Substitutions in a nanobody against endoribonuclease YbeY

The target was endoribonuclease YbeY from the Patescibacteria group: MKLKITALDKAVKEYKQSASKLSRRLASLLRKNGLIEVYLIGDGRMKSLNQKFRGKNRATNVLSFTKPKNFPGDDKLGEVYLAPEYIKKNKEDLLLMLIHGVLHILGYGHQKKSDRIKMEKKEEELLLKLPHIHG

The starting nanobody, numbered sequentially like the target, was: DVQLVESGGGLVQPGGSLRLSCAASGFTFSDYNMGWFRQAPGKEREFIGSILAVGAPTFYAVSEKGRFTISRDNSKNTLYLQMNSLRPEDTAVYYCAAARDNDSDTIDYWGQGTLVTVSS

Computed backbone of the complex, before any changes:
């Protein structure tokens, strides 16, 4: 597994180094092959994406976009967008949001109770093996 | 009535560039993931790449990395394929495709195709 971190806005560049370190450790714990691209973005860009994708005119903590099953090819499995400053302002954990977005791309869901339980168990397992970053 | 209409095909010299368009009507374009395929004479239809409904990200066939760029303009209900450094092997009929359900392996709509010929 490869997680590639890119900061798209000046306001979030300070998070790139720590997110990259955590992403390499997270990738070593995941057994699936492929590429997930992770973008760190400012709250303004997140608001624009959230409005376009979910119809909500506000920022959010994470958005993930999974490769559609009906279009084959490429080893890229999806993209995760994180708003580190939104996460910090709402006293949320950046590492947990990264894990959540990545697991969603890997096929974990939370619409059914059984899926939600499996995802939460995997999140807890990964969090125990990784140091937290201040978020 | 659903329609996907490709345009911009034609004859181009090796090394040249071409931009294909796919105009969509009869459905809510911004709800659909879009993709490009091609079919050379006597060959199976081949995936080129796709783009999600929201306009990003893009996903490409491994063999086509670097020469082709997919984009879309949801305000114009149009999908694009920018093809650079064209080779005779790129000669094919190019099709756009639309699919809404990310969890299905089924394409909902196909275009009629546009012919690209790369030849001196």
């Amino acid at each position: 597994m490869k997680l590639k971190i890119t900061a798209l806005d000046k306001a979030v560049k300070e998070y790139k180094q720590s997110a990259s370190k955590l992403s390499r450790r997270l990738a070593s714990l995941l057994r699936k092959n492929g590429l997930i691209e992770v973008y760190l973005i400012g709250d303004g860009r997140m608001k624009s994406l959230n409005q376009k994708f979910r119809g909500k005119n506000r920022a959010t903590n994470v958005l993930s976009f999974t490769k559609p099953k009906n279009f084959p090819g490429d080893d890229k499995l999806g993209e995760v967008y994180l708003a580190p400053e939104y996460i910090k302002k709402n006293k949320e954990d950046l590492l947990l949001m990264l894990i959540h977005g990545v697991l969603h791309i890997l096929g974990y869901g939370h619409q059914k109770k059984s899926d939600r339980i499996k995802m939460e168990k995997k999140e807890e397992e990964l969090l125990l093996k990784l140091p937290h970053i201040h978020g | 009535d659903v329609q996907l209409v490709e345009s911009g095909g034609g004859l181009v010299q090796p090394g040249g560039s071409l931009r294909l368009s796919c105009a969509a009507s009869g459905f809510t374009f911004s709800d659909y993931n879009m993709g490009w395929f091609r079919q050379a004479p006597g060959k199976e239809r081949e995936f080129i790449g796709s783009i999600l409904a929201v306009g990003a990200p893009t996903f490409y066939a491994v063999s086509e990395k670097g020469r082709f760029t997919i984009s879309r303009d949801n305000s114009k209900n149009t999908l694009y394929l920018q093809m650079n450094s064209l080779r005779p092997e790129d000669t094919a009929v190019y099709y756009c495709a639309a699919a809404r359900d990310n969890d299905s392996d089924t394409i909902d709509y196909w275009g009629q195709g546009t012919l690209v010929t790369v030849s001196s």

Every structure and binding outcome here was predicted from a computed model of the interface, and none was measured.

The first design put alanine in place of the binder's Leu52 and aspartate in place of Val54, both in CDR2, and aspartate in place of Asn102 in CDR3. This likely made it a looser binder than its parent, the best design so far, which at this point was the starting nanobody. Neither could be placed reliably on the target, so contacts did not explain the loss.

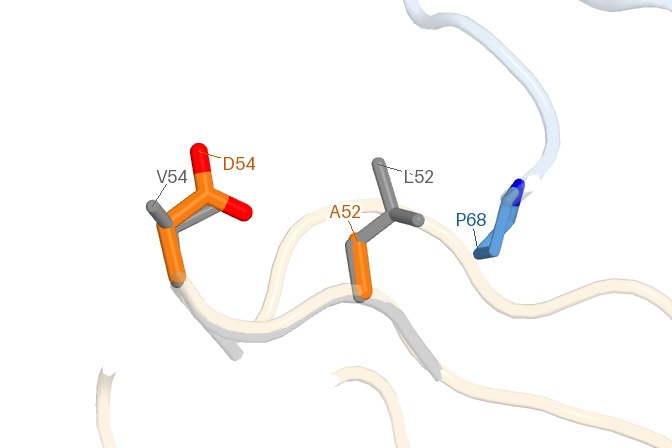
Alanine for Leu52 and aspartate for Val54 near target Pro68, with the parent laid onto the new pose, old side chains gray, new ones orange and target residues blue. The close-ups each come from a single predicted structure, whose polar contacts are dashed; the text counts only contacts that most of the models share.

The binder with isoleucine in place of Ser104, in CDR3, was expected to bind about as avidly as the parent. A small polar side chain became a branched hydrophobic one, but the binding mode stayed uncertain and the substitution was not kept.

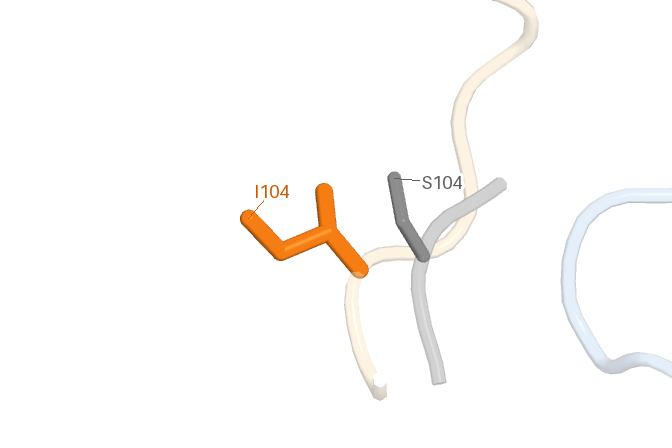
Isoleucine for Ser104, with no target residue near enough to draw.

When methionine was put in place of Ala97, at the base of CDR3, the binder was predicted to bind less strongly than the parent. Methionine needs much more room than alanine, although without a dependable pose for either design, crowding was only a guess.

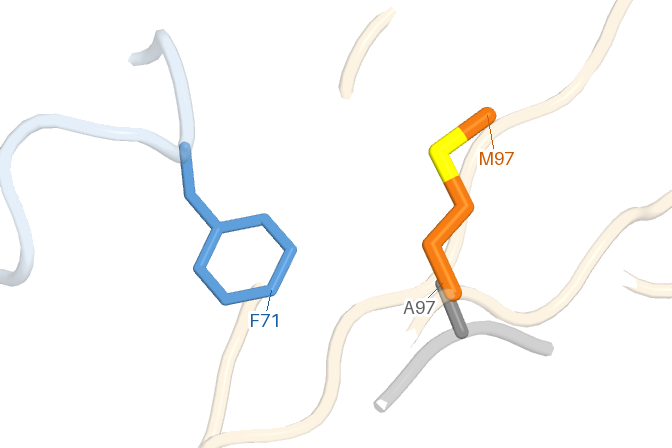
Methionine for Ala97, shown with target Phe71.

For leucine in place of Asn33 and tryptophan in place of Gly35 in CDR1, with glutamine in place of Asn102 in CDR3, the likely outcome was looser binding than the parent's. Glycine to tryptophan was the greatest change in size, but the complex remained ill defined and no one substitution could be blamed.

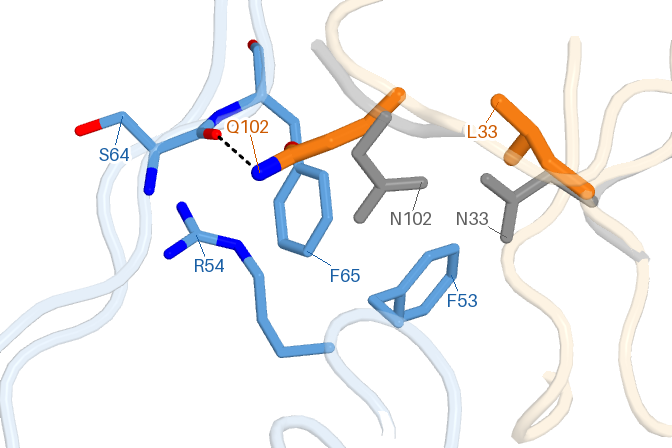
Glutamine for Asn102 and leucine for Asn33 with target Phe53, Arg54, Ser64 and Phe65, the parent laid onto the new pose.

The variant with methionine in place of Val54 in CDR2 and threonine in place of Ala99 in CDR3, set against the parent, was a weaker predicted binder. Both side chains grew, but there were no trustworthy contacts to interpret. The starting nanobody remained the parent.

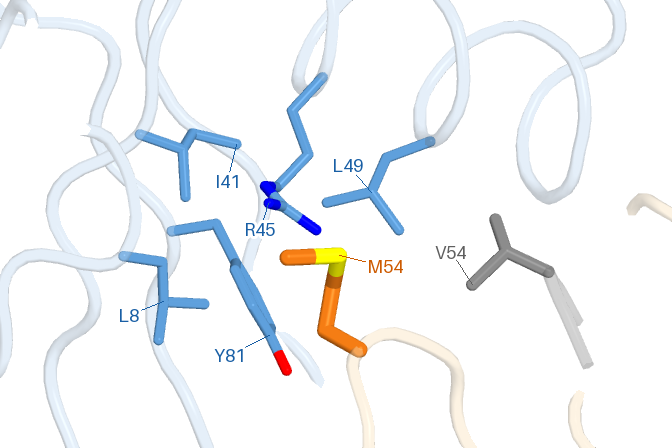
Methionine for Val54 with target Leu8, Ile41, Arg45, Leu49 and Tyr81, the parent laid onto the new pose.

Glycine in place of Asp103, in CDR3, likely made the nanobody a tighter binder than the parent. A credible pose now emerged, in which Gly103 just grazed the target's Lys69. So faint a contact hardly explained the gain. Glycine can take backbone angles that are difficult for other residues, and it may have let CDR3 settle against the target loop carrying Lys69. This design became the parent.

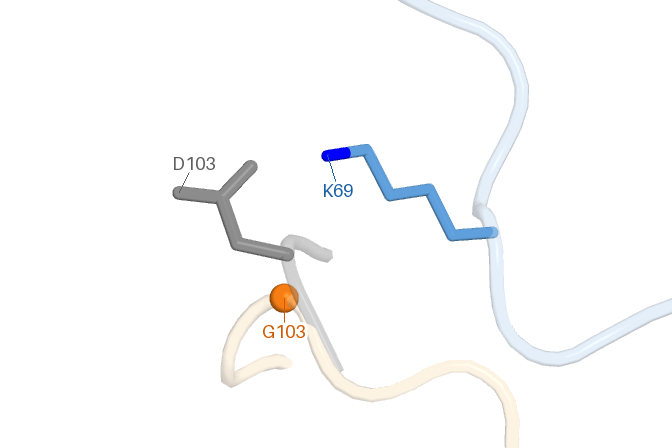
Glycine for Asp103 beside target Lys69.

The binder with tyrosine in place of both Val54 in CDR2 and Ile107 in CDR3 was expected to bind far less avidly than the parent. Val54 had rested against the target's Phe53, in a helix, and Ile107 against its Phe71, in the loop. The variant lost its defined pose. Each branched aliphatic side chain had offered a compact hydrophobic surface to a ring, and one or both sites may have lacked room for tyrosine.

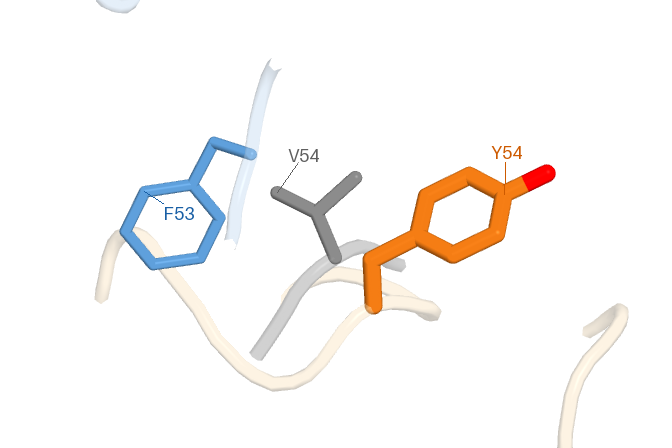
Tyrosine for Val54 beside target Phe53.

With glycine in place of Val54 and aspartate in place of Asn102, the binder was predicted to bind less strongly than the parent. Where valine had pressed against the target's Phe53, glycine only brushed that residue and Lys52. The binder's Asn33 also lost its packing against target Pro68. Position 102 made no lasting contact before or after, so lost hydrophobic packing was a plausible cause, though the added charge could not be excluded.

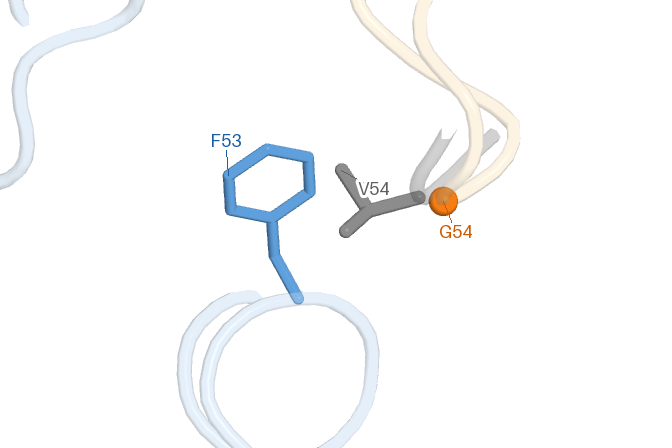
Glycine for Val54 beside target Phe53.

For isoleucine in place of Phe59, in CDR2, the likely outcome was much looser binding than the parent's. The ring had lain against the target's Lys67, Pro68, Lys76 and Gly78, and without it the binder could not be positioned reliably. A flat aromatic face suits proline rings and the hydrocarbon stems of lysines. Since isoleucine is hydrophobic too, this single substitution suggested that the site depended on the ring's breadth and shape.

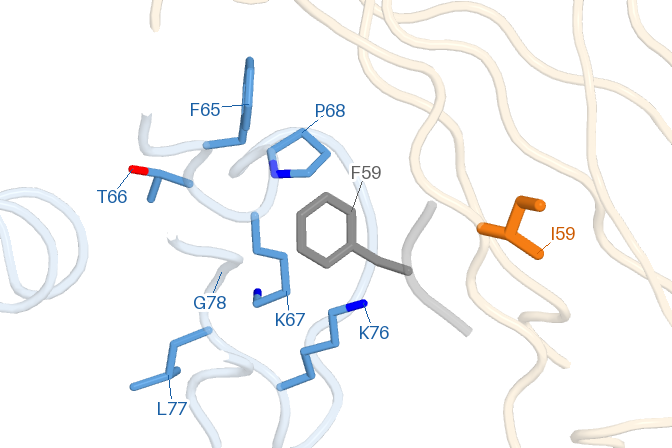
Isoleucine for Phe59, laid onto the parent's pose, with target residues including Lys67, Pro68, Lys76 and Gly78.

The variant with glutamine in place of Phe59 and serine in place of Ala99 was a far weaker predicted binder than the parent. It removed the same ring and added a hydroxyl to a methyl group that had nestled against the target's Asn70 and Phe71. No convincing pose remained. Both sites became more polar, but the preceding design suggested that losing the ring could have been enough.

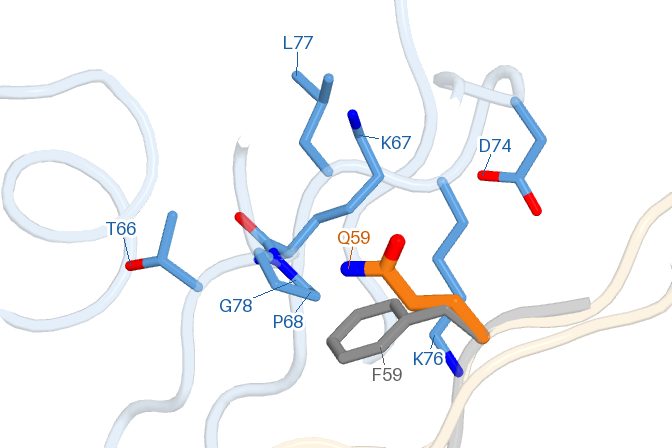
Glutamine for Phe59, laid onto the parent's pose, with target residues including Lys67, Pro68, Asp74 and Lys76.

Serine in place of Thr106, in CDR3, likely left the binder neither tighter nor looser than the parent. Either residue merely skimmed the target's Asn70, so threonine's extra methyl group seemed to contribute little. A contact between the binder's Val62 and target Asp74 disappeared without evident cost. The parent kept its threonine.

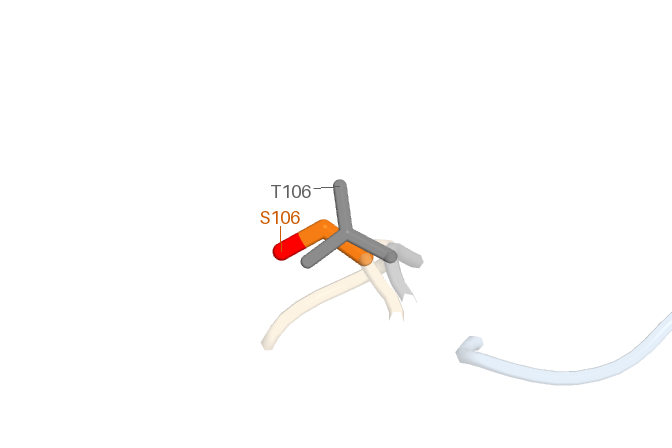
Serine for Thr106, with no target residue near enough to draw.

The binder with leucine in place of Ala99 was expected to bind far less avidly than the parent. Alanine had fitted against the target's Asn70 and Phe71, whereas leucine left the placement of the binder in doubt. Enlarging a hydrophobic side chain can help when there is a cavity to fill, but here a methyl group probably took up the available space already.

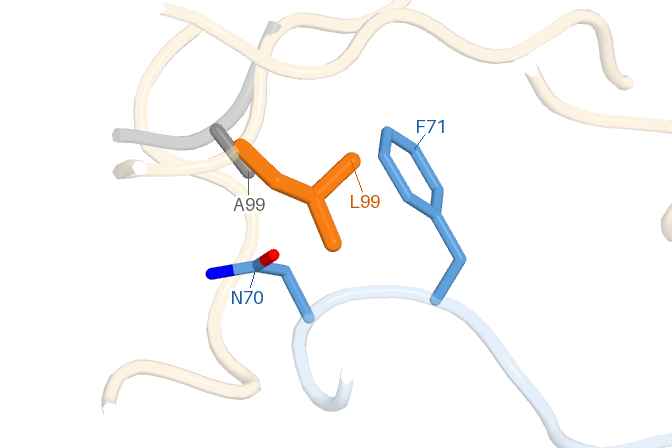
Leucine for Ala99, laid onto the parent's pose, with target Asn70 and Phe71.

When glutamine was put in place of Ala99 and phenylalanine in place of Arg100, the binder was predicted to bind much less strongly than the parent. Next to Ala99 in CDR3, Arg100 had used its backbone to hydrogen bond with the target's Asn70. The variant had no dependable pose. Crowding at position 99 would agree with the leucine result, although the change at 100 may also have disturbed the loop.

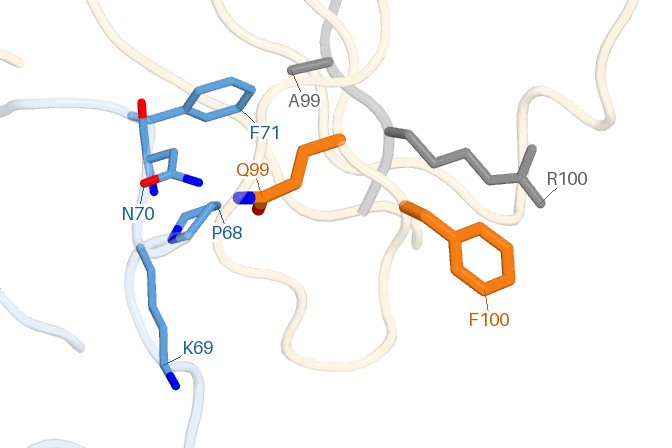
Glutamine for Ala99 and phenylalanine for Arg100 with target Pro68, Lys69, Asn70 and Phe71.

For valine in place of Leu52, leucine in place of Val54 and tyrosine in place of Asp105, the likely outcome was looser binding than the parent's. In CDR2, Leu52 had met the target's Phe65 and Pro68, and Val54 its Phe53, while Asp105 in CDR3 had leaned on target Lys69. The new pose was too uncertain to read. A poorer hydrophobic fit in CDR2 or the bulk of tyrosine could each have contributed.

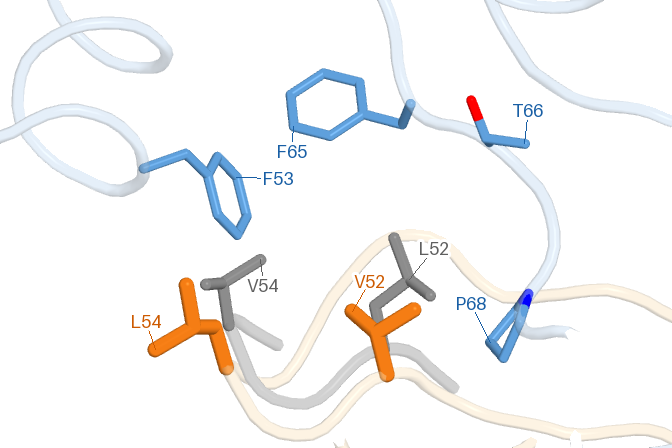
Valine for Leu52 and leucine for Val54 with target Phe53, Phe65, Thr66 and Pro68.

The variant with serine in place of Gly35 in CDR1 and tyrosine in place of Gly103 in CDR3, set against the parent, was a far weaker predicted binder. Gly35 had made glancing contact with the target's Phe71, as had Gly103 with its Lys69, and replacing them left no clear binding mode. Either glycine may have mattered for the room it left or the backbone shape it allowed.

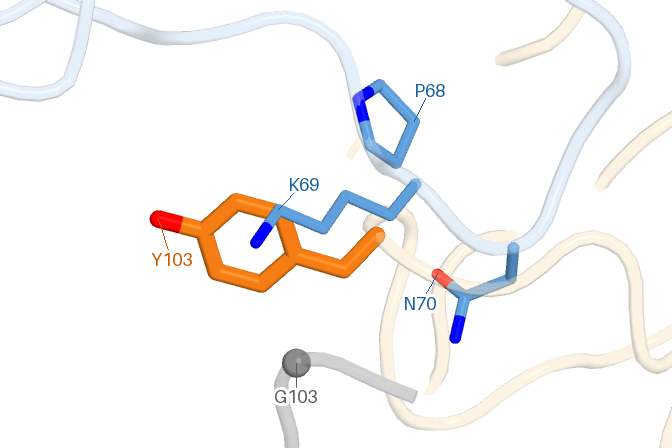
Tyrosine for Gly103, laid onto the parent's pose, with target Pro68, Lys69 and Asn70.

Isoleucine in place of Leu52 likely made the binder neither tighter nor looser than the parent. Both isomers sat against the target's Phe65 and Pro68, suggesting that this hydrophobic patch accepted either branching pattern at the same size. The parent, still carrying only the Gly103 substitution, was retained.

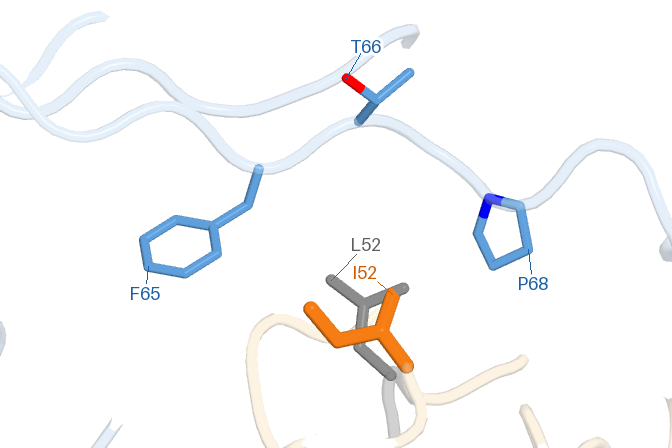
Isoleucine for Leu52 with target Phe65, Thr66 and Pro68.

The binder with proline in place of Asn33 in CDR1, isoleucine in place of Pro57 in CDR2 and lysine in place of Asp105 in CDR3 was expected to bind more avidly than the parent. Ile57 kept proline's contacts with the target's strand residues Phe65 and Glu79 and also reached its Phe53. Pro33 stayed against target Pro68 but gave up asparagine's contact with Phe71 and hydrogen bond to Asn70. Lys105 only brushed target Lys69 and Asn70, where aspartate had rested on Lys69.

Nearby, the binder's Thr106 gained a backbone hydrogen bond to target Asn70, and Ile107 came to lie against the same residue. Wider hydrophobic coverage or a reseated CDR3 may have helped, but no substitution was tested alone. All three passed into the new parent.

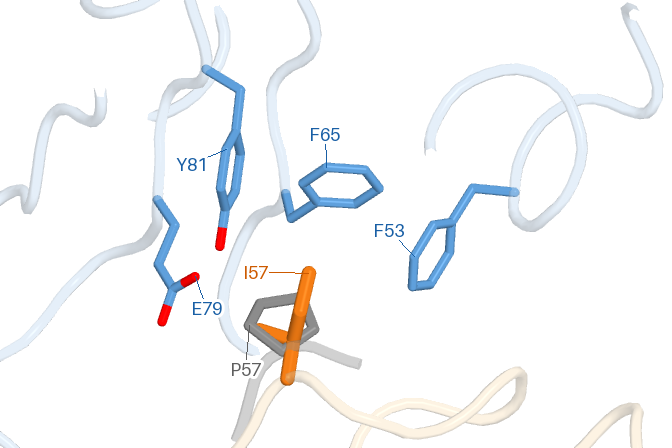
Isoleucine for Pro57 with target Phe53, Phe65, Glu79 and Tyr81.

With serine in place of Asp31 in CDR1 and isoleucine in place of Leu52, the binder was predicted to bind more strongly than this parent. Position 31 had no persistent target contact in either form, and position 52 still met the target's Phe65 and Pro68. The differences lay elsewhere. The binder's Ser50 gained contact with target Pro68, its Phe59 reached target Thr66, and its Asp101 hydrogen bonded to the backbone of target Lys69, while Ala99 and Ile107 lost contact with target Asn70.

Isoleucine alone had been neutral in the earlier parent, so the gain could have come from Ser31, from Ile52 in its new surroundings, or from both. Both were kept.

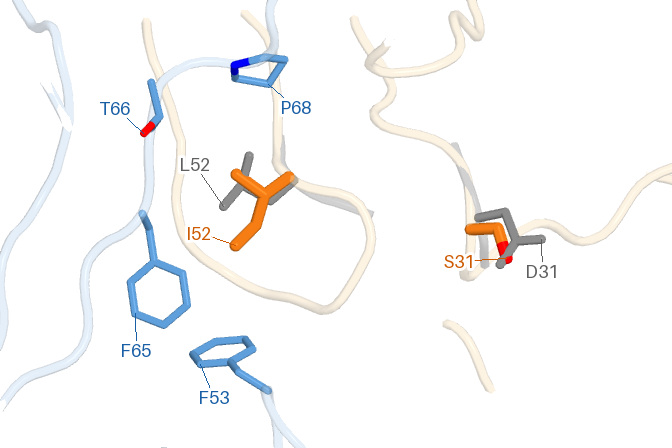
Isoleucine for Leu52 and serine for Asp31 with target Phe53, Phe65, Thr66 and Pro68.

That design was the best overall, carrying Ser31, Pro33, Ile52, Ile57, Gly103 and Lys105. It was predicted to bind far better than the starting nanobody, through an interface modelled with moderate confidence. Its sequence was: DVQLVESGGGLVQPGGSLRLSCAASGFTFSSYPMGWFRQAPGKEREFIGSIIAVGAITFYAVSEKGRFTISRDNSKNTLYLQMNSLRPEDTAVYYCAAARDNGSKTIDYWGQGTLVTVSS

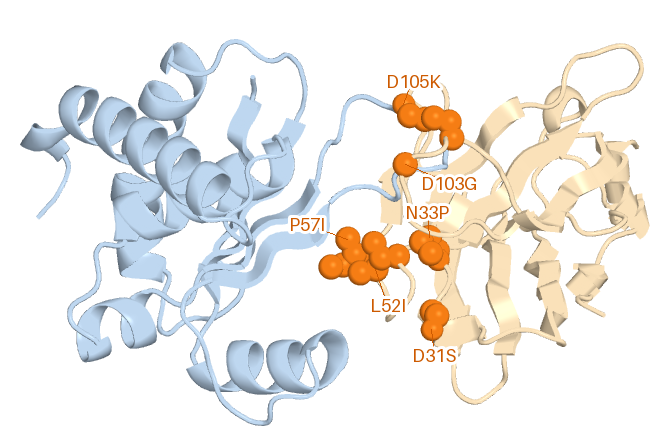
The whole final complex, with the target pale blue, the binder pale orange and side chains that differ from the start as orange spheres.

Taken together, the predictions favored a binder that enclosed the target loop around Pro68, Asn70 and Phe71 while covering the neighbouring Phe65 and Phe53. In CDR2, they favored an aromatic ring at 59, leucine or isoleucine at 52, a compact valine at 54 and, as part of a combined change, isoleucine at 57. The binder's Pro33, Ser50 and Ile107, with framework Phe37 and Phe47, surrounded target Phe71, while the backbones of Thr58 and Tyr60 bonded to target Lys76 and Asp74, respectively. In CDR3, the predictions favored a small alanine at 99 and glycine at 103, in a loop that held target Asn70 largely through backbone hydrogen bonds.

The clearest things to avoid were replacing the binder's Phe59 ring and enlarging Ala99, since each alone caused a large predicted loss. Designs that altered Val54 or Gly35 also fared worse every time, though always alongside other substitutions.